Target, the Gll2289 protein from Gloeobacter: MVALSRRHFVSSSLAGAAALWLPAGARAAACPRTESLTAGPFYRRGAPDSTDLRLSGVAGRELVLDLTVRGQDCKPVFPVLIDLWHADPRGNYDLEGFRFRTRHASDRPGVRLVTFVPGRYPGRTPHLHLTVSAPGHRPLTTQLYFPGAALNERDFLFRPSLLLNLASDIQSAGPLSGSYTFYLQPA
Starting design, a 69-residue minibinder: MDAISIMKELLEVFREKGSPQAFFERLVKISGKPESELKVVRERFKEFKEEFGDNPTEKDLIDFLKEVM

Structure prediction before any mutation:
């Protein structure tokens, strides 16, 4: 109900008039829904629960991930189950074991994980695969991407809403520290 | 080679040859994936052919490519 023509005294500008009599649902803070993406072909069931995926003897760039889970009501969601899988630093997936894979259960609305930055393989920008699950919510399968990666705009799966928040960009030297907040839909 | 260039090349092969098999064989040649990953992708293509036969749409092939990259 845009301001009726006989009510042209009440401006329906994009910002101004809505504050006076919004329905209760329209006043609620609505947090964005995290975009889903394909799991791809390389998910493996049964990864051990671990928060540190680094391997001795593997040359890799350390990545610290601070992952947070909320609902569309913007409130923390827990307990959560986080599946993470990604290619090794050379861009290859472990299809025989569980290197660079975890299925982590957390009694908090998030987790800190340590791993190595995934390498890229032909056709893809560097990325992480995740599935996030919680009671009362639809499971979310998606991918996370790295700000500054040269191939982001050339990857048809890339979404800007799925960029990690990095303390420095991927082209900087040294370890990376990144964060991301997932917003789950109710079941 | 980036994902957009790969997609364009594979669709051109499909348009020229009229064959999802030709599309897939070109994907295998340019993919750069190790043999263990190619085995998985071949199994996914077998399933794709069982579902769509010899006459998939270009959208079907794009969706397949998104699933295996």
């Amino acid at each position: 109900m845009v301001a009726l023509s006989r009510r042209h005294f009440v401006s329906s500008s994009l910002a101004g008039a809505a504050a006076l009599w919004l329905p209760a649902g329209a006043r609620a803070a609505a947090c964005p829904r995290t975009e889903s993406l394909t799991a791809g072909p390389f998910y493996r069931r049964g990864a051990p629960d671990s928060t540190d995926l680094r391997l001795s003897g593997v040359a890799g760039r350390e990545l610290v991930l601070d992952l947070t889970v909320r609902g569309q009501d913007c409130k923390p969601v827990f307990p959560v189950l986080i599946d993470l899988w990604h290619a090794d630093p050379r861009g290859n997936y472990d299809l025989e074991g569980f290197r660079f894979r975890t299925r982590h259960a957390s009694d908090r609305p998030g987790v800190r994980l340590v791993t190595f930055v995934p390498g890229r393989y032909p056709g893809r920008t560097p990325h992480l695969h995740l599935t996030v699950s919680a009671p009362g919510h639809r499971p979310l399968t998606t991918q996370l991407y790295f700000p500054g990666a040269a191939l982001n705009e050339r990857d048809f799966l890339f979404r800007p809403s799925l960029l990690l928040n990095l303390a420095s960009d991927i082209q900087s030297a040294g370890p990376l520290s990144g964060s991301y907040t997932f917003y789950l839909q109710p079941a | 080679m980036d994902a957009i260039s790969i997609m364009k090349e594979l669709l051109e092969v499909f348009r020229e040859k009229g064959s999802p098999q030709a599309f897939f064989e070109r994907l295998v040649k340019i993919s750069g994936k190790p043999e263990s990953e190619l085995k998985v992708v071949r199994e996914r293509f077998k399933e794709f052919k069982e579902e769509f036969g010899d006459n998939p749409t270009e959208k079907d092939l794009i969706d397949f490519l998104k699933e295996v990259m």

Every structure and every effect on binding described here was computed by a model, and none has been checked at the bench.

### Mutant 1: p.Asp2Gln

Here is the call for p.Asp2Gln: predicted binding was sharply down. Asp2 lies in the loop at the start of the binder, where it packed against the target's Arg154 and formed a salt bridge with it. Gln2 is similar in shape but carries no charge, and the model could not settle on a dependable placement for this mutant. Losing the negative charge opposite Arg154 is the likely reason. The starting design remained the best design so far, with Asp2 in place.

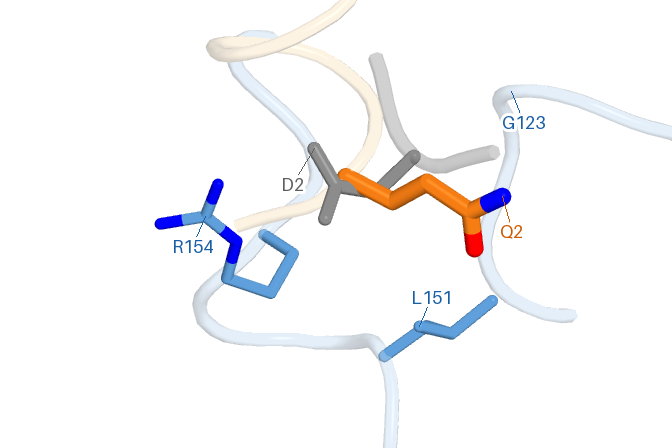
Close-up of p.Asp2Gln laid onto the earlier design's pose, with the old side chain in gray, the new one in orange and the target's Gly123, Leu151 and Arg154 in blue. The close-ups each come from a single predicted structure, whose polar contacts are dashed; the text goes by what most predictions agree on, which may be fewer bonds.

### Mutant 2: p.Ile4Lys + p.Ser36Lys

Summary for p.Ile4Lys + p.Ser36Lys: a predicted improvement, of plain size. Position 4 is in the binder's first helix. Ile4 packed on the target's Arg154 and held it through a backbone hydrogen bond; Lys4 kept both contacts, reached Phe156 as well, and its side chain hydrogen-bonded to the backbone of Glu153. Position 36 is in the third helix, where Ser36 made only slight contact with the target's Leu95, while Lys36 formed a salt bridge with Glu96. Two other hydrogen bonds were lost, one from Ala3 to Arg154 and one from Glu37 to Tyr93. The new polar and charged contacts probably outweighed them, though the pair was tested together and the gain cannot be divided between the swaps. Both were carried forward.

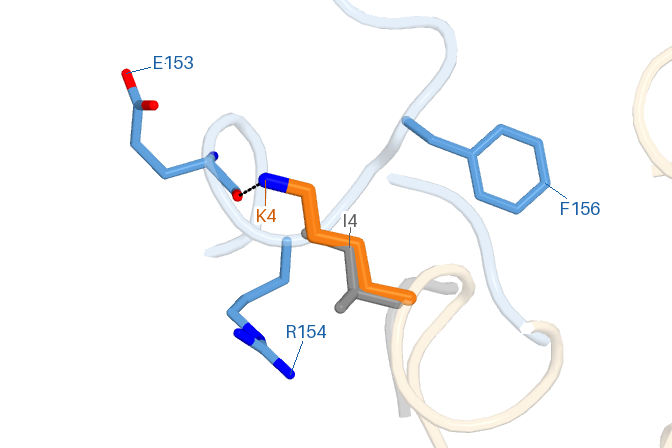
Close-up of p.Ile4Lys + p.Ser36Lys, with the target's Glu153, Arg154 and Phe156.

### Mutant 3: p.Glu67Met

Let's talk about p.Glu67Met. It was predicted to hurt binding to the target, by a plain margin. Glu67, in the fourth helix, hydrogen-bonded to the target's Thr38. Met67 cannot make that bond with its side chain, and only grazed Thr38, Gly40 and Pro41. Nearby, the binder's Arg44 also lost its hold on Gly40 and Pro41. Replacing a polar partner of Thr38 with a greasy one may explain the drop, even though Ala3 and Glu37 each gained a contact. Glu67 was kept.

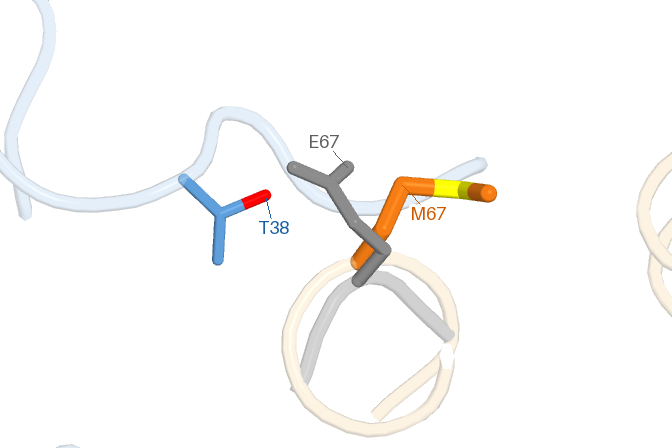
Close-up of p.Glu67Met, with the target's Thr38.

### Mutant 4: p.Val68Leu

Here is the call for p.Val68Leu: predicted binding was sharply down. Val68 sits near the end of the fourth helix and made only marginal contact with the target's Pro41. With the slightly larger Leu68, the model no longer gave a reliable placement of the binder. So small a contact does not explain so large a loss, and the cause stays open. Val68 was kept.

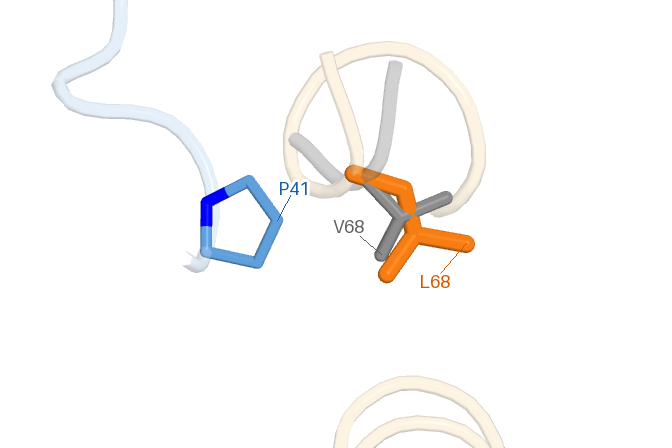
Close-up of p.Val68Leu, with the target's Pro41.

### Mutant 5: p.Lys36Leu

Summary for p.Lys36Leu: a large predicted setback. Lys36 had formed a salt bridge with the target's Glu96. Leu36 packed against Leu95 and Glu96 instead, but an uncharged side chain cannot pair with an acid. Hydrogen bonds from the binder's Ser5 to Arg154 and from Arg44 to Gly40 disappeared too. The lost charge pairing is the simplest reading. Lys36 was kept.

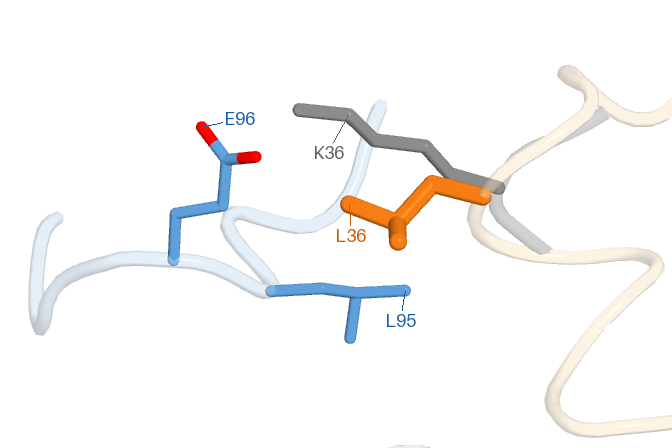
Close-up of p.Lys36Leu, with the target's Leu95 and Glu96.

### Mutant 6: p.Ala3Ile

Let's talk about p.Ala3Ile. It was predicted to hurt binding to the target badly. Ala3, at the start of the first helix, packed on the target's Phe156 and shared a backbone hydrogen bond with Gly123. With Ile3 the model found no trustworthy arrangement at the interface. The bulkier side chain was probably too large for this close-packed spot. Ala3 was kept.

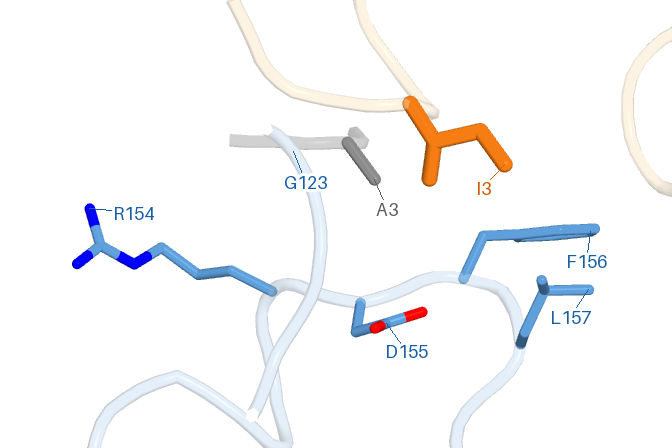
Close-up of p.Ala3Ile, with the target's Gly123, Arg154, Asp155, Phe156 and Leu157.

### Mutant 7: p.Lys36Asp + p.Glu37Lys

Here is the call for p.Lys36Asp + p.Glu37Lys: predicted binding was sharply down. In the best design so far, Lys36 paired with the target's Glu96, while neighboring Glu37 packed on Phe42 and Tyr121 and hydrogen-bonded to Tyr121. The double swap reversed the charge at both positions, and the modelled binding arrangement became unreliable. Asp36 would bring a negative charge towards the negative Glu96, a likely source of trouble, but this mutant does not show how much each swap contributed. Neither was carried forward.

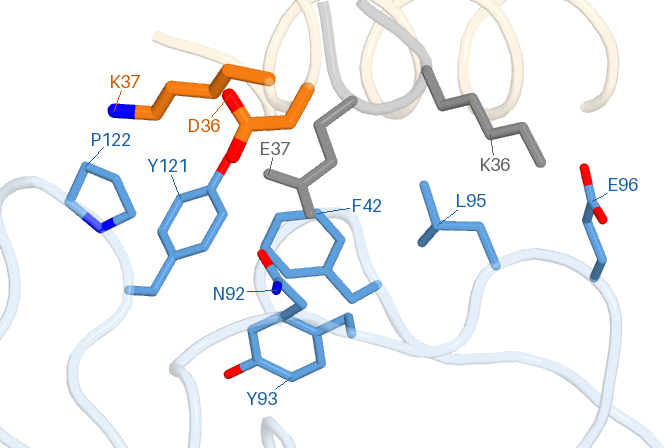
Close-up of p.Lys36Asp + p.Glu37Lys, with the target's Phe42, Asn92, Tyr93, Leu95, Glu96, Tyr121 and Pro122.

### Mutant 8: p.Ala3Ser

Summary for p.Ala3Ser: a predicted improvement, of plain size. Ser3 kept Ala3's packing on the target's Phe156 and its backbone hydrogen bond with Gly123. Its hydroxyl group added hydrogen bonds to the backbone of Gly123 and Phe156, and Lys4 now packed on Asp155. Ser5 and Arg44 each lost a hydrogen bond to the target. A small side chain that can also hydrogen-bond seems to suit this position. Ser3 was carried forward.

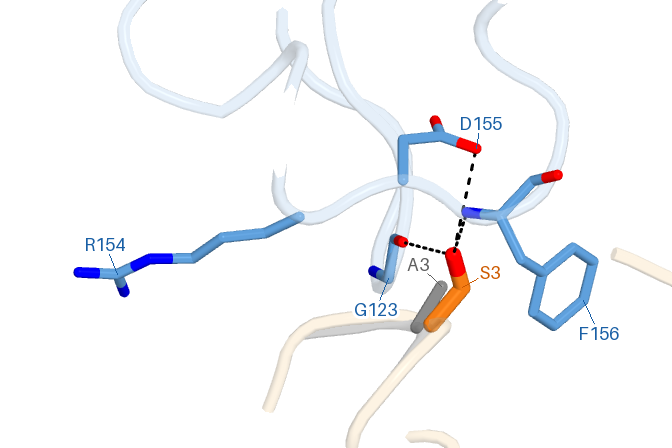
Close-up of p.Ala3Ser, with the target's Gly123, Arg154, Asp155 and Phe156.

### Mutant 9: p.Pro56Ala

Let's talk about p.Pro56Ala. It was not predicted to change binding to the target. Pro56 is in a binder loop and had no lasting contact with the target; nor did Ala56. With no interface role to disturb, a flat result is what one would expect. Pro56 was kept.

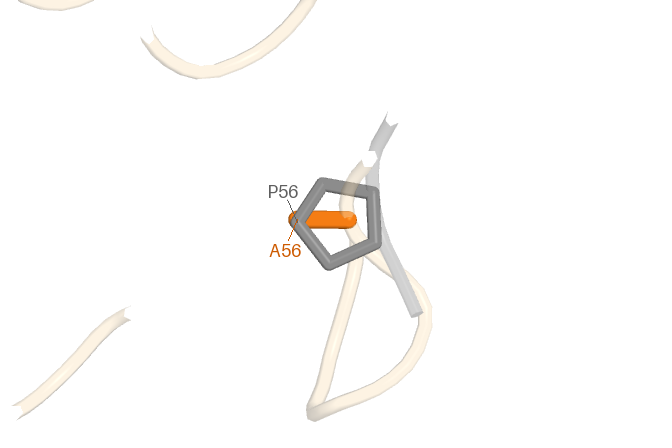
Close-up of p.Pro56Ala, with no target residue near enough to be drawn.

### Mutant 10: p.Asn55Ser

Here is the call for p.Asn55Ser: predicted binding was flat. Asn55 is in the same loop, again without a stable target contact, and Ser55 made none either. Exchanging one small polar residue for another away from the interface probably left binding untouched. Asn55 was kept.

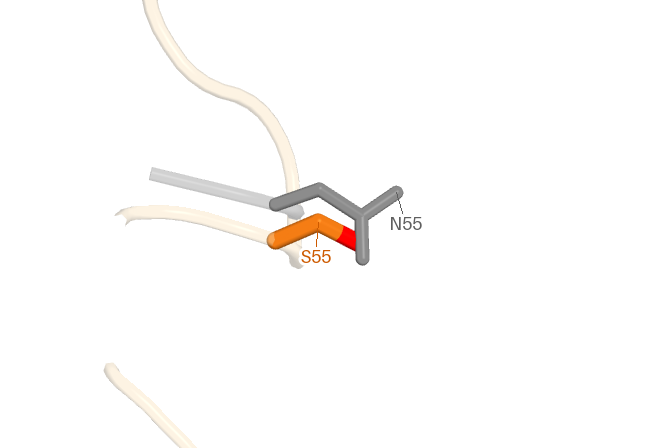
Close-up of p.Asn55Ser, with no target residue near enough to be drawn.

### Mutant 11: p.Asp2Glu + p.Glu67Leu

Summary for p.Asp2Glu + p.Glu67Leu: a large predicted setback. By this stage Asp2 was modelled packing on the target's Arg154 without the salt bridge, and Glu67 only skimmed Thr38, Gly40 and Pro41. Glu2 kept the packing and formed the salt bridge, Leu67 skimmed the same three residues, and Arg44 lost its packing on Pro41. These contacts do not account for so large a drop, and the two swaps could not be told apart here. Asp2 and Glu67 were kept.

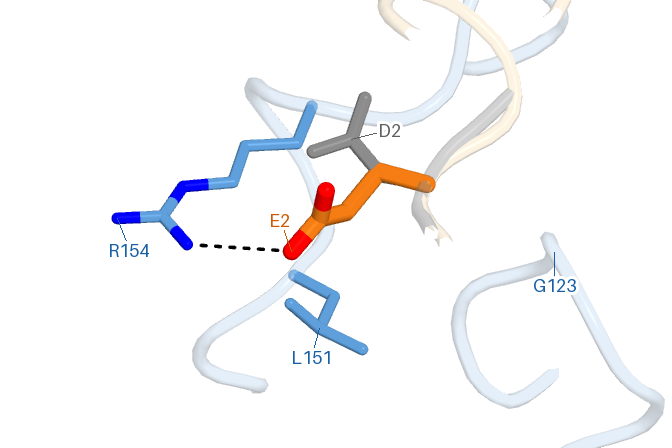
Close-up of p.Asp2Glu, one of the two swaps, with the target's Gly123, Leu151 and Arg154.

### Mutant 12: p.Glu37Asp

Let's talk about p.Glu37Asp. It was predicted to help binding to the target, and by a large margin. Asp37, in the third helix, made the same contacts as Glu37: packing on Phe42 and Tyr121, and a hydrogen bond to Tyr121. Around it, Lys36 gained a hydrogen bond to the backbone of Tyr93, while Lys33 lost one to Tyr121. The shorter acid may simply fit better here, but the contacts explain only part of so large a gain. Asp37 was carried forward.

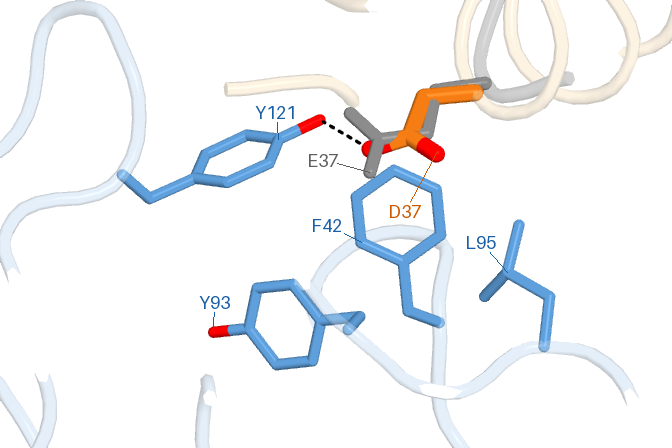
Close-up of p.Glu37Asp, with the target's Phe42, Tyr93, Leu95 and Tyr121.

### Mutant 13: p.Asp37Arg

Here is the call for p.Asp37Arg: predicted binding was sharply down. Arg37 still packed on the target's Phe42 and Tyr121, touched Leu95 as well, and hydrogen-bonded to Asn92 in place of Tyr121. Lys36 returned to its salt bridge with Glu96 but let go of the Tyr93 backbone. Contacts were exchanged more than lost, so they do not settle the matter; the change from a short acid to a long, positive side chain is a plausible cause. Asp37 was kept.

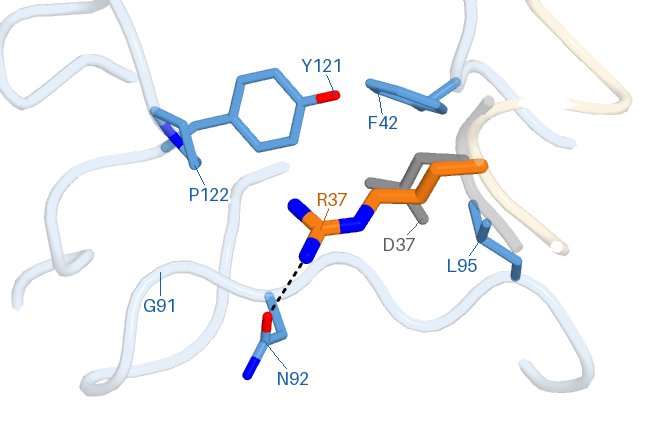
Close-up of p.Asp37Arg, with the target's Phe42, Gly91, Asn92, Leu95, Tyr121 and Pro122.

### Mutant 14: p.Arg44Glu

Summary for p.Arg44Glu: a large predicted setback. Arg44, in the third helix, packed on the target's Pro41. Glu44 kept no stable contact, and the whole binder moved to a different position on the target. The reversed charge and lost packing may have destabilized the original arrangement. Arg44 was kept.

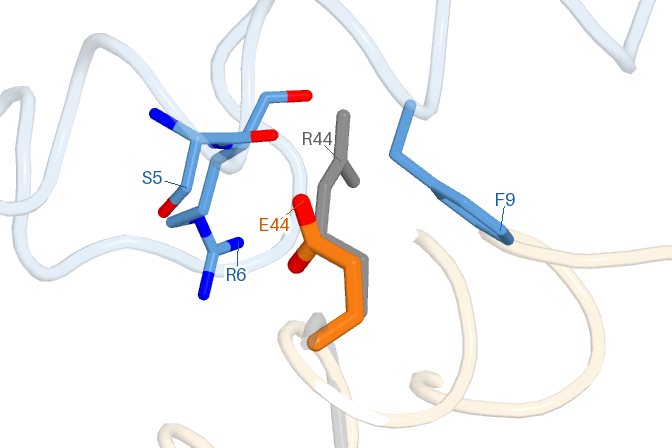
Close-up of p.Arg44Glu, with the old binder laid onto the new pose and the target's Ser5, Arg6 and Phe9.

### Mutant 15: p.Met7Arg

Let's talk about p.Met7Arg. It was not predicted to change binding to the target noticeably. Met7, in the first helix, packed on the target's Phe156, and so did Arg7. The binder's Met69 also gained packing on Arg124. Arginine's long carbon chain can probably stand in for methionine against an aromatic ring. Met7 was kept.

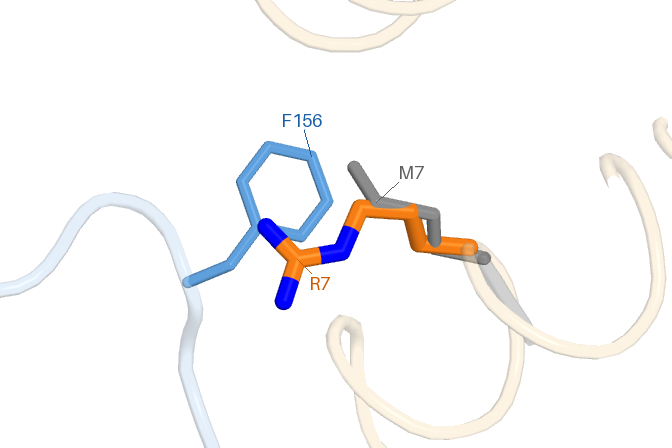
Close-up of p.Met7Arg, with the target's Phe156.

### Mutant 16: p.Glu67Leu

Here is the call for p.Glu67Leu: predicted binding was flat. Glu67 and Leu67 both did no more than brush the target's Thr38, Gly40 and Pro41, so there was little to lose. This was one half of mutant 11, which hints that p.Asp2Glu caused most of that setback, although position 37 had changed in between. Glu67 was kept.

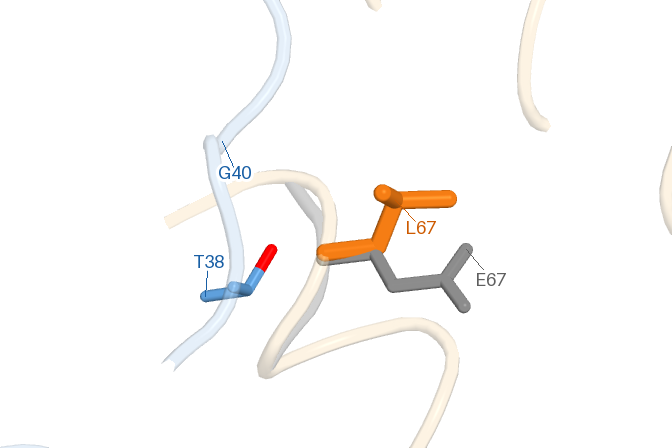
Close-up of p.Glu67Leu, with the target's Thr38 and Gly40.

### Mutant 17: p.Lys4Asn

Summary for p.Lys4Asn: a neutral change, as predicted. Asn4 kept the backbone hydrogen bond with the target's Arg154, the side-chain bond to the backbone of Glu153, and the packing on Arg154 and Phe156. It gained a hydrogen bond to the backbone of Phe156 and lost the packing on Asp155. Both side chains are polar, which may be why they performed alike. Lys4 was kept.

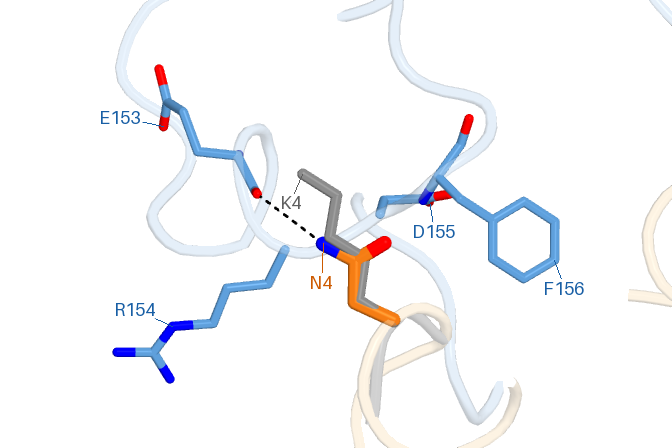
Close-up of p.Lys4Asn, with the target's Glu153, Arg154, Asp155 and Phe156.

### Final design

The best design overall was mutant 12, which carries p.Ala3Ser, p.Ile4Lys, p.Ser36Lys and p.Glu37Asp. Its predicted binding was far better than that of the starting design.

Final design: MDSKSIMKELLEVFREKGSPQAFFERLVKISGKPEKDLKVVRERFKEFKEEFGDNPTEKDLIDFLKEVM

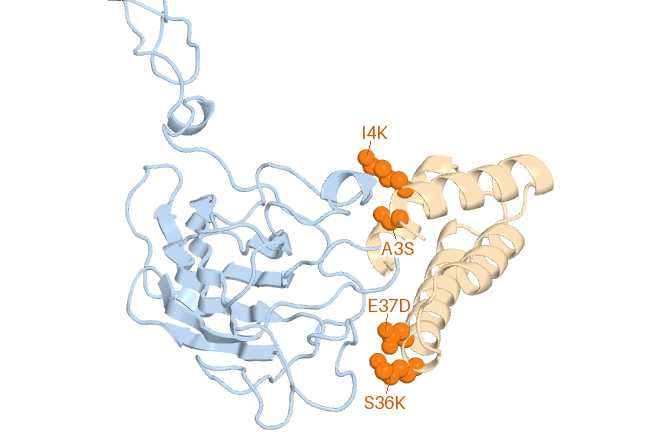
The whole final complex, with the target in pale blue, the binder in pale orange and the side chains that differ from the starting design as orange spheres.

### What this target wants from a binder

The predictions favor a binder that grips two neighboring surfaces. On the first, around the target's Gly123 and Glu153 to Phe156, the start of the binder does the work. Position 2 favors aspartate facing Arg154: glutamine was much worse, and glutamate was suspect, though tested only alongside another swap. Position 3 favors a small side chain, with serine better than alanine and isoleucine far worse. Position 4 accepts lysine or asparagine equally well, both reaching the backbone of Glu153. Position 7 needs something that can lie against Phe156, and methionine and arginine served alike.

On the second surface, around Phe42, Tyr93, Glu96 and Tyr121, the third helix matters most. Position 36 favors lysine, which can reach Glu96 or the Tyr93 backbone; leucine was much worse. Position 37 favors a short acid beside Tyr121, with aspartate well ahead of glutamate and arginine far behind. Position 44 favors arginine over glutamate, next to Pro41.

In the fourth helix, valine at position 68 is best left alone, for reasons the contacts do not reveal. Position 67 is less clear: methionine cost binding in an earlier background, while leucine was neutral in the final one. Positions 55 and 56 lie away from the target, and the single swap tried at each made no difference.

The main things to avoid are reversed charge at positions 37 and 44, loss of charge at positions 2 and 36, and added bulk at position 3.